# An antibody Fv against an ATP-binding protein

The target is an ATP-binding protein from Acidimicrobiia.

Target sequence: MSGVANHTIEIEIPPRPDYVSLVRVVVAAAAELDPSLEPPRVDDLRVAVSEATTNAIQAHIRSGCTRPVRVSCQRSGGQVSVVVSDEGPGFDADALLQATPSDTPVRLGRESGMGISIMRALADESSIDSGPHGTDVHLRFEQP

Starting Fv, numbered sequentially along each chain: VH: EVQLQESGAELMKPGASVKISCKATGYDILFHRNEWIKQRPGHSLEWIGEIRNLRGKTYYNEKVKGKVTFTADASSNTAYMQLSSLTSEDSAVYYCARNNIDSNYWGQGTTLTVSS VL: DIELTQSPATLSVTPGDSVSLSCRASQSVKKFLHWYQQKSHESPRLLIKYASARMSGIPSRFSGSGSGTDFTLSINSVETEDFGVYFCQQLGPRPYTFGGGTKLDIK

Predicted complex (target, then binder):
Amino acid sequence: MSGVANHTIEIEIPPRPDYVSLVRVVVAAAAELDPSLEPPRVDDLRVAVSEATTNAIQAHIRSGCTRPVRVSCQRSGGQVSVVVSDEGPGFDADALLQATPSDTPVRLGRESGMGISIMRALADESSIDSGPHGTDVHLRFEQP
Amino acid sequence: EVQLQESGAELMKPGASVKISCKATGYDILFHRNEWIKQRPGHSLEWIGEIRNLRGKTYYNEKVKGKVTFTADASSNTAYMQLSSLTSEDSAVYYCARNNIDSNYWGQGTTLTVSS
Amino acid sequence: DIELTQSPATLSVTPGDSVSLSCRASQSVKKFLHWYQQKSHESPRLLIKYASARMSGIPSRFSGSGSGTDFTLSINSVETEDFGVYFCQQLGPRPYTFGGGTKLDIK
């Protein structure tokens, strides 16, 4: 057994939407330590991490999972990497990419599929590892 | 470019141990899982297991329980698979892979030959 | 372990023919099924993720369909570079098992 990251800060939050702001504050504070990411990059990080955390919380709520969502944050050489982990049933990426047709205007709130596009646009690197055991979303932000 | 470069072919005697390496370039293995897959000549692919490096969790196919150990070294960005107590049944090509929702990368394969 | 049964074991076709390859799972894997192509002495090449999502750089003549237990890989107008062995893999529960393969041969 190896590969344990000794340099990560990890938090666990209840699967409740009101905890998204806590995650955002924690990861932004980590990104602002010396050497700080530039402010626009910290803003991008806030948005991308909020979307990933919201998706993870929603996965737990929809499946009735009461276990925490986990968020890991690591700084290395002017980079910030964030991993958001859930234990939901995973998502069908093809269905998400195809399923965002609007049925009614009231139900057109942001869904996880739109959040994925935003995360990919804002992070310097993004990857998603999803299956029946859950989803890990990795986002990396670099100094310019 | 993402690349997975495996160690070279191995010729081993029964009972020995071998350690196959998989060096990653273009990404940090800490934040991704690494998979290992076996293919004997003329047979299908067999999933051996995976290591999820961030938290150090490993998952092994029950068929290889006690034979295989996964490790990784973040400083060299390299994943390893050790096989012990080799028999002729372990003769195969061994692949390392990284599989995500929108990407899939495989090493070139390491041929292991175990002969008495 | 989930067993994946691929059929037929071998297909002999002429370039230009259209073919369908079957993969059947012993229990539902939802859409967590991938299709690979493997040519002699090469690493597998991922063609289709999650039953129907074609990978970047894969020709549009390849398509995948199905969910649950029954999955199909279709190749419209087979080309000579398409010959090789095709495997399905399920990514539902561990272990992430593979099918036995379908060999696509030139007639």

Every structure and binding outcome here comes from computational prediction, not measurement.

## The CDR3 loops

Round 1: Do VL P93A and R94Y hurt predicted binding?

Result: No, they help, and both are kept. Both positions only graze target P132 and H133, before and after, so their own contacts do not explain the gain. Elsewhere, VH N100 now rests against target D129 and VL Y50 against target L97.

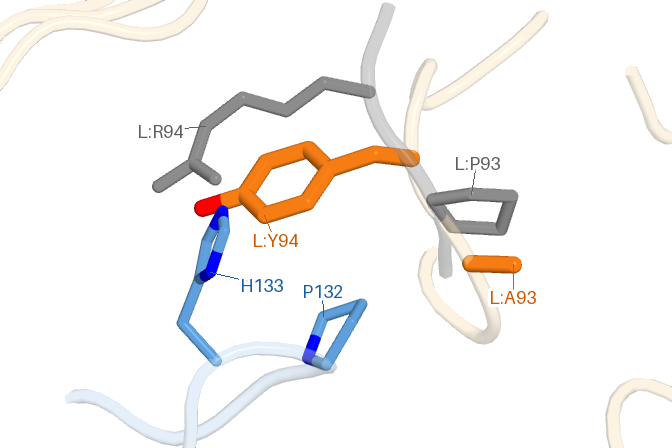
VL P93A and R94Y by target P132 and H133, with old side chains gray, new ones orange and target residues blue. The close-ups each come from a single predicted structure, whose polar contacts are dashed; the discussion ignores those that don't recur across predictions.

Round 2: How does VH D102Y look for binding?

Result: Unremarkable, with predicted binding about the same, so aspartate stays. Its salt bridge to target R120 gives way to tyrosine packing against target R120, S126 and S127 in a shifted pose, perhaps an even trade.

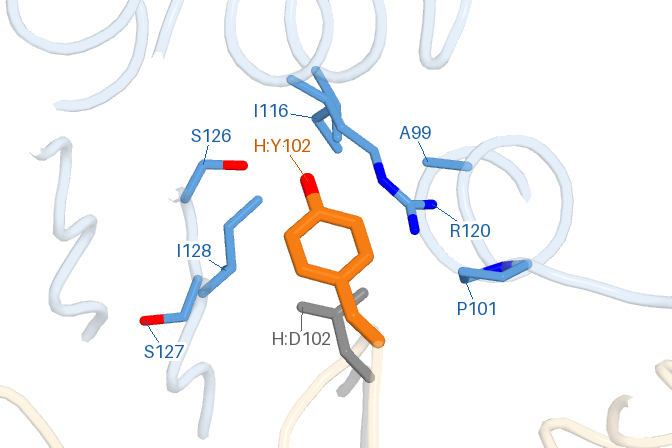
VH D102Y near target R120, S126 and S127.

## The VH loops and the target's strands

Round 3: Could VH R55W cost the binder some of its grip?

Result: No, the modelled grip tightens, and the change is kept. Arginine pairs with target E10 but sits beside the positive target R70. As the pose shifts, tryptophan lies across target E10, R70, S72 and S85, retaining a hydrogen bond to the last. A broad neutral ring probably suits this patch of mixed charge.

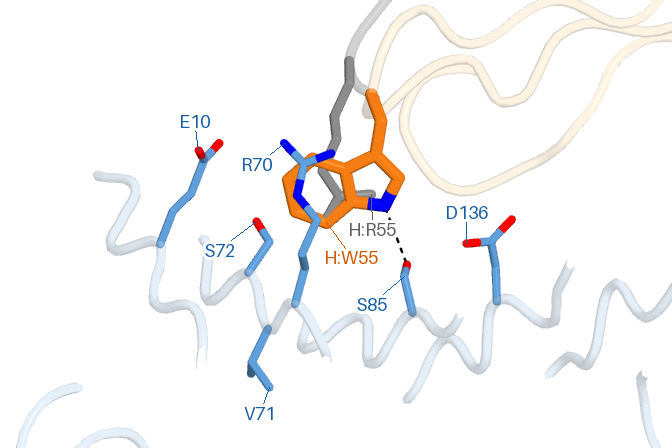
VH R55W with target E10, R70, S72 and S85.

Round 4: Compared with the best design so far, do VH F31Y and R52E improve binding?

Result: No, predicted binding declines sharply, and both are dropped. Beforehand, VH F31 nestles against target Q74, S81, V83 and H138, and VH R52 forms a salt bridge with target D136. The variant cannot be placed reliably. Glutamate may repel that aspartate, but neither change is tested alone.

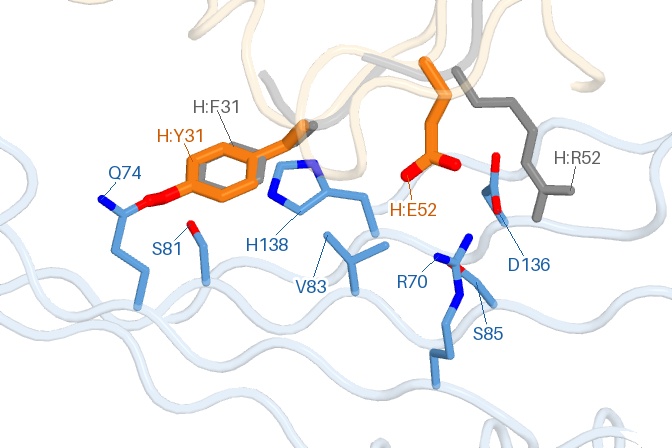
VH F31Y and R52E with target V83, D136 and H138.

Round 5: Does VH K57E hurt predicted binding?

Result: No, it is essentially unchanged, and lysine stays. Lysine merely brushes target E87, whereas glutamate forms a salt bridge with target R70. However, VH R52 now lies near that same arginine and loses a hydrogen bond to the target H133 backbone, which may offset the benefit.

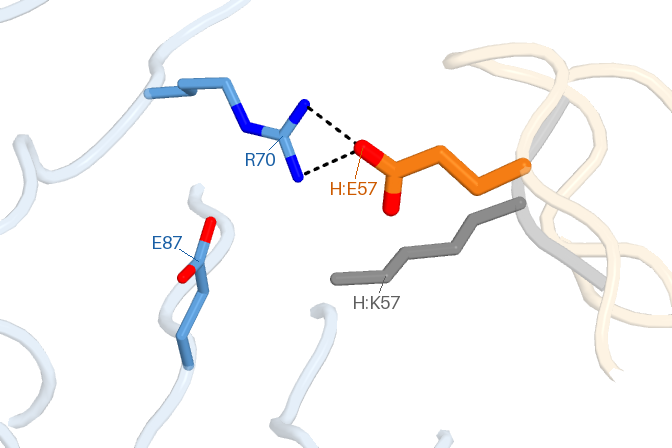
VH K57E with target R70 and E87.

## Contacts across VH and VL

Round 6: How do VH K57E and N100E, with VL A53S and Y96L, look for binding?

Result: Promising: predicted binding improves, and all four are kept. The pose shifts, and VH E57 again pairs with target R70. VL S53 donates a hydrogen bond to target D94, which alanine's side chain cannot do. VL L96 takes over tyrosine's contact with target P132.

VH E100 lies against target D129 as asparagine does, now bringing like charges together, while VH R33 gains a salt bridge to that aspartate. This round cannot divide the credit.

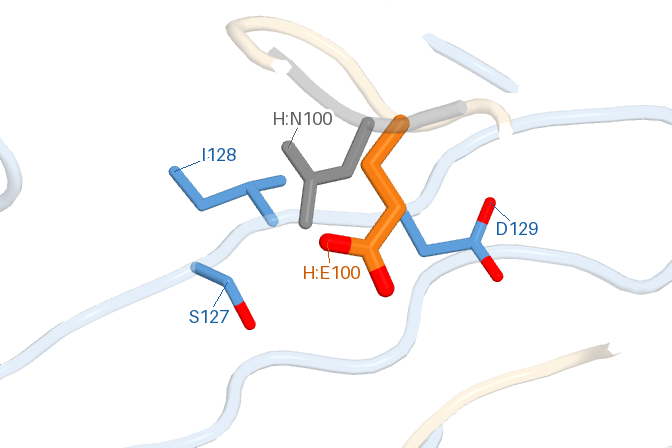
VH N100E beside target S127, I128 and D129.

Round 7: Could VH E57K cost the binder some of its grip?

Result: Yes, the computed grip loosens greatly, so glutamate stays. Lysine finds no lasting contact, the bridge to target R70 disappears, and VH R33 moves its salt bridge from target D129 to D136. Since glutamate makes little difference in round 5, its value seems to depend on the accompanying changes.

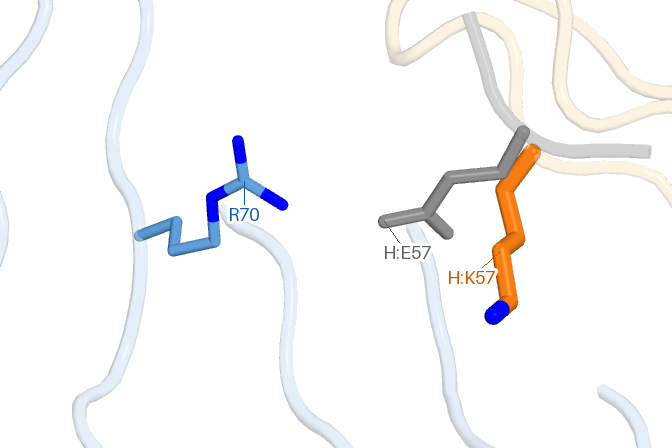
VH E57K with target R70.

Round 8: Does the version with VH R33K and I101F bind better than the best design so far?

Result: No, predicted binding is on a par, and neither is adopted. Lysine preserves the salt bridge to target D129. Phenylalanine keeps isoleucine's contacts with target A93, L96 and I128 but loses those with target F91, L97 and S130. The backbone hydrogen bond to target I128 survives. Conserving positive charge and hydrophobic bulk may be enough.

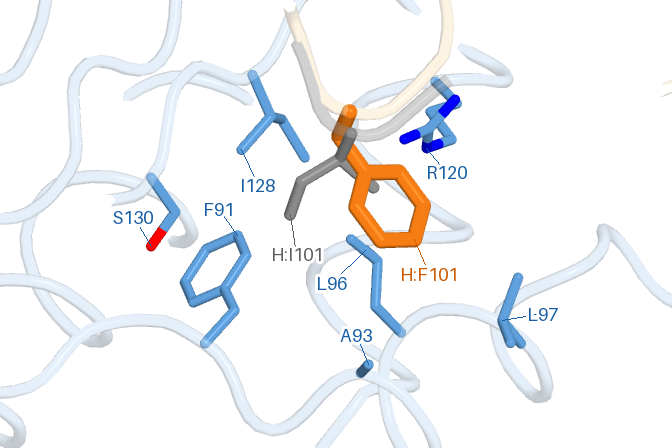
VH I101F among target F91, A93, L96, L97 and I128.

Round 9: Does VL Y50E hurt predicted binding?

Result: Yes, it does, so tyrosine stays. Its hydrogen bond to the target S130 backbone is lost, the pose shifts, and glutamate lands near the negative target D92. Both the missing bond and the repulsion plausibly contribute.

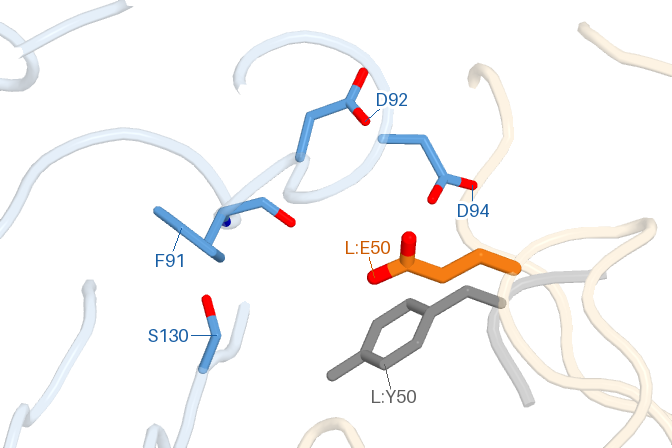
VL Y50E near target D92 and S130.

Round 10: How do VH W55Y, E100Y and I101Q, with VL S53L, look for binding?

Result: Poor; modelled binding deteriorates severely, and none is kept. The smaller ring of VH Y55 holds target R70 and S85 but loses E10 and S72. VH Y100 leans on target S127 instead of D129, and VL L53 forfeits the hydrogen bond to target D94.

Polar VH Q101 keeps the backbone bond but loses target A93, L96, L97 and S130. Reduced packing is a likely cause, though no single change can be blamed.

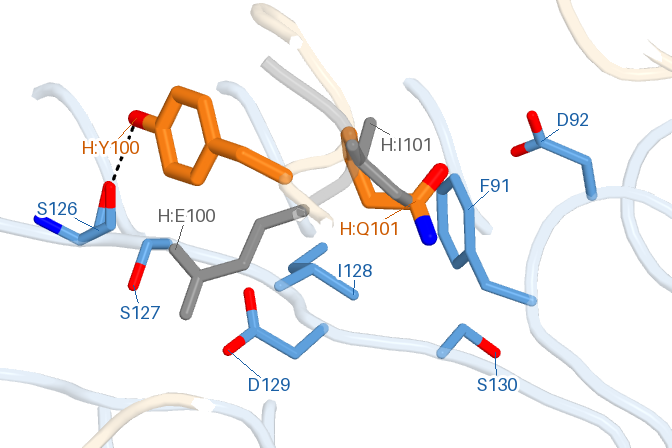
VH I101Q and E100Y with target F91, S127, I128 and D129.

## CDR-H1, CDR-H2 and CDR-L3

Round 11: Could VH R52D and VL Y94T cost the binder some of its grip?

Result: Yes, the predicted grip loosens drastically, and both are discarded. Beforehand, VH R52 pairs with target D136 and touches target H133, while VL Y94 rests on target P132. No dependable pose emerges afterwards. As in round 4, an acid replaces this arginine, suggesting repulsion from target D136, though losing the tyrosine ring may also matter.

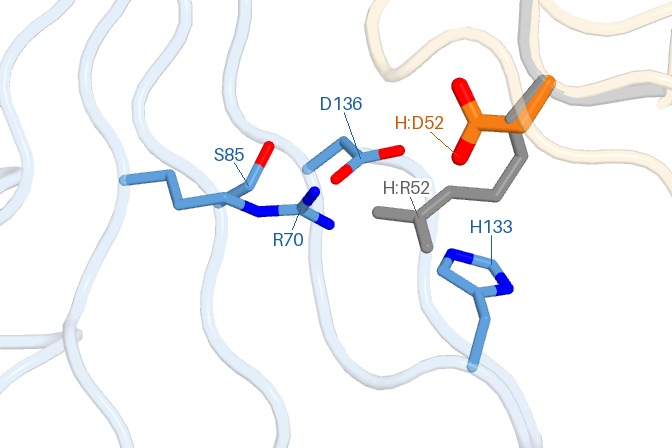
VH R52D, laid onto the earlier design's pose, with target R70, H133 and D136.

Round 12: Compared with the best design so far, do VH L30I and VL A93S improve binding?

Result: No, computed binding is comparable, and neither is retained. VH position 30 gives up only a glancing contact with target Q74, and VL position 93 still just skims target P132. These conservative swaps probably lie too near the rim to matter.

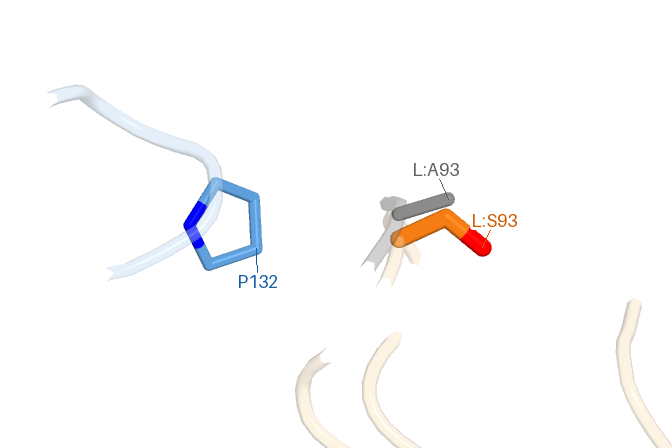
VL A93S beside target P132.

Round 13: Does VH E50Y hurt predicted binding?

Result: No, it stays about level, and glutamate remains. Either side chain scarcely reaches target H133. VL Y94 gains a hydrogen bond to that histidine while VH R52 stops packing against it, possibly balancing out.

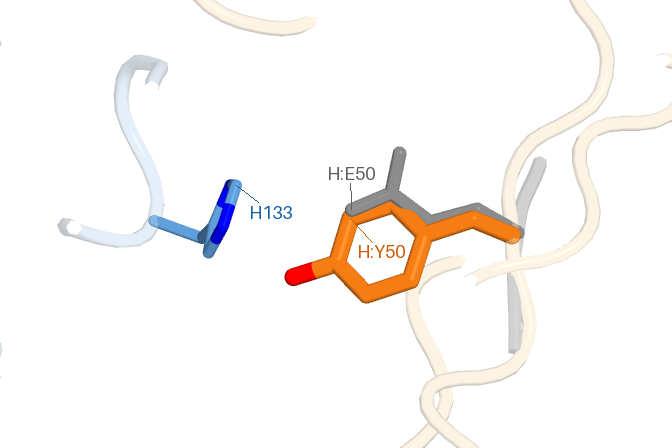
VH E50Y beside target H133.

Round 14: How do VH F31K and H32Y look for binding?

Result: Poor; predicted binding weakens, and both are dropped. Lysine replaces phenylalanine's packing against target Q74, S81, V83 and H138 with a hydrogen bond to the glutamine. VH Y32 settles against target H138, which histidine only grazes. The lost aromatic packing may outweigh this, but the changes are not tested separately.

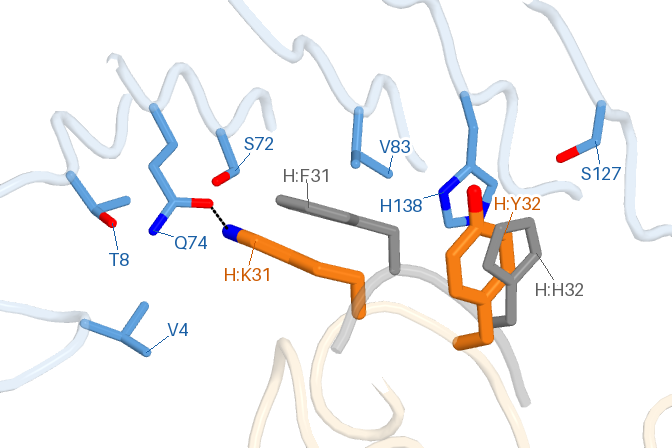
VH F31K and H32Y with target Q74, V83 and H138.

## The whole interface

The best design is that of round 6, predicted to bind far better than the start, with a confidently modelled interface. It carries VH R55W, K57E and N100E, and VL A53S, P93A, R94Y and Y96L.

Final Fv: VH: EVQLQESGAELMKPGASVKISCKATGYDILFHRNEWIKQRPGHSLEWIGEIRNLWGETYYNEKVKGKVTFTADASSNTAYMQLSSLTSEDSAVYYCARNEIDSNYWGQGTTLTVSS VL: DIELTQSPATLSVTPGDSVSLSCRASQSVKKFLHWYQQKSHESPRLLIKYASSRMSGIPSRFSGSGSGTDFTLSINSVETEDFGVYFCQQLGAYPLTFGGGTKLDIK

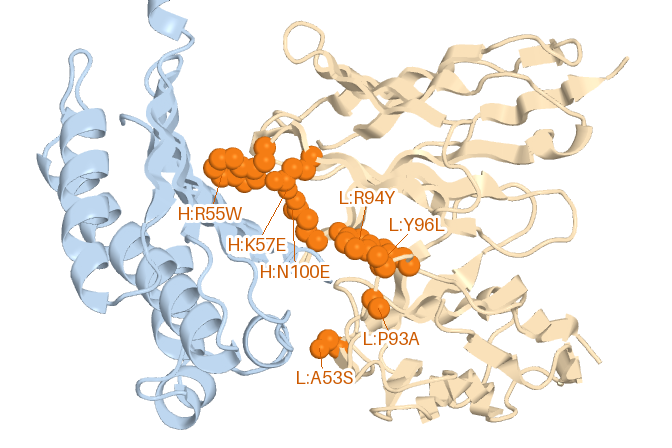
The final complex, with the target pale blue, the binder pale orange and the changed side chains as orange spheres.

Over the target's strands, the predictions favor tryptophan at VH 55 and, in the final setting, glutamate at VH 57 facing target R70. They also favor tyrosine over glutamate at VL 50, by the target S130 backbone. Single changes support all three.

Combined changes suggest, less firmly, phenylalanine at VH 31, arginine at VH 52 for target D136, and a hydrophobic side chain at VH 101 beside target L96 and I128. The model also places a positive VH 33 at target D129, a small hydrogen bond donor at VL 53 by target D94, and VL Y94 and L96 against target P132. VH 50 and 102 each tolerate tyrosine.

The predictions argue against acids facing target D92 or D136, lysine at VH 57 in the final setting, and polar replacements for the packing side chains at VH 31 and 101.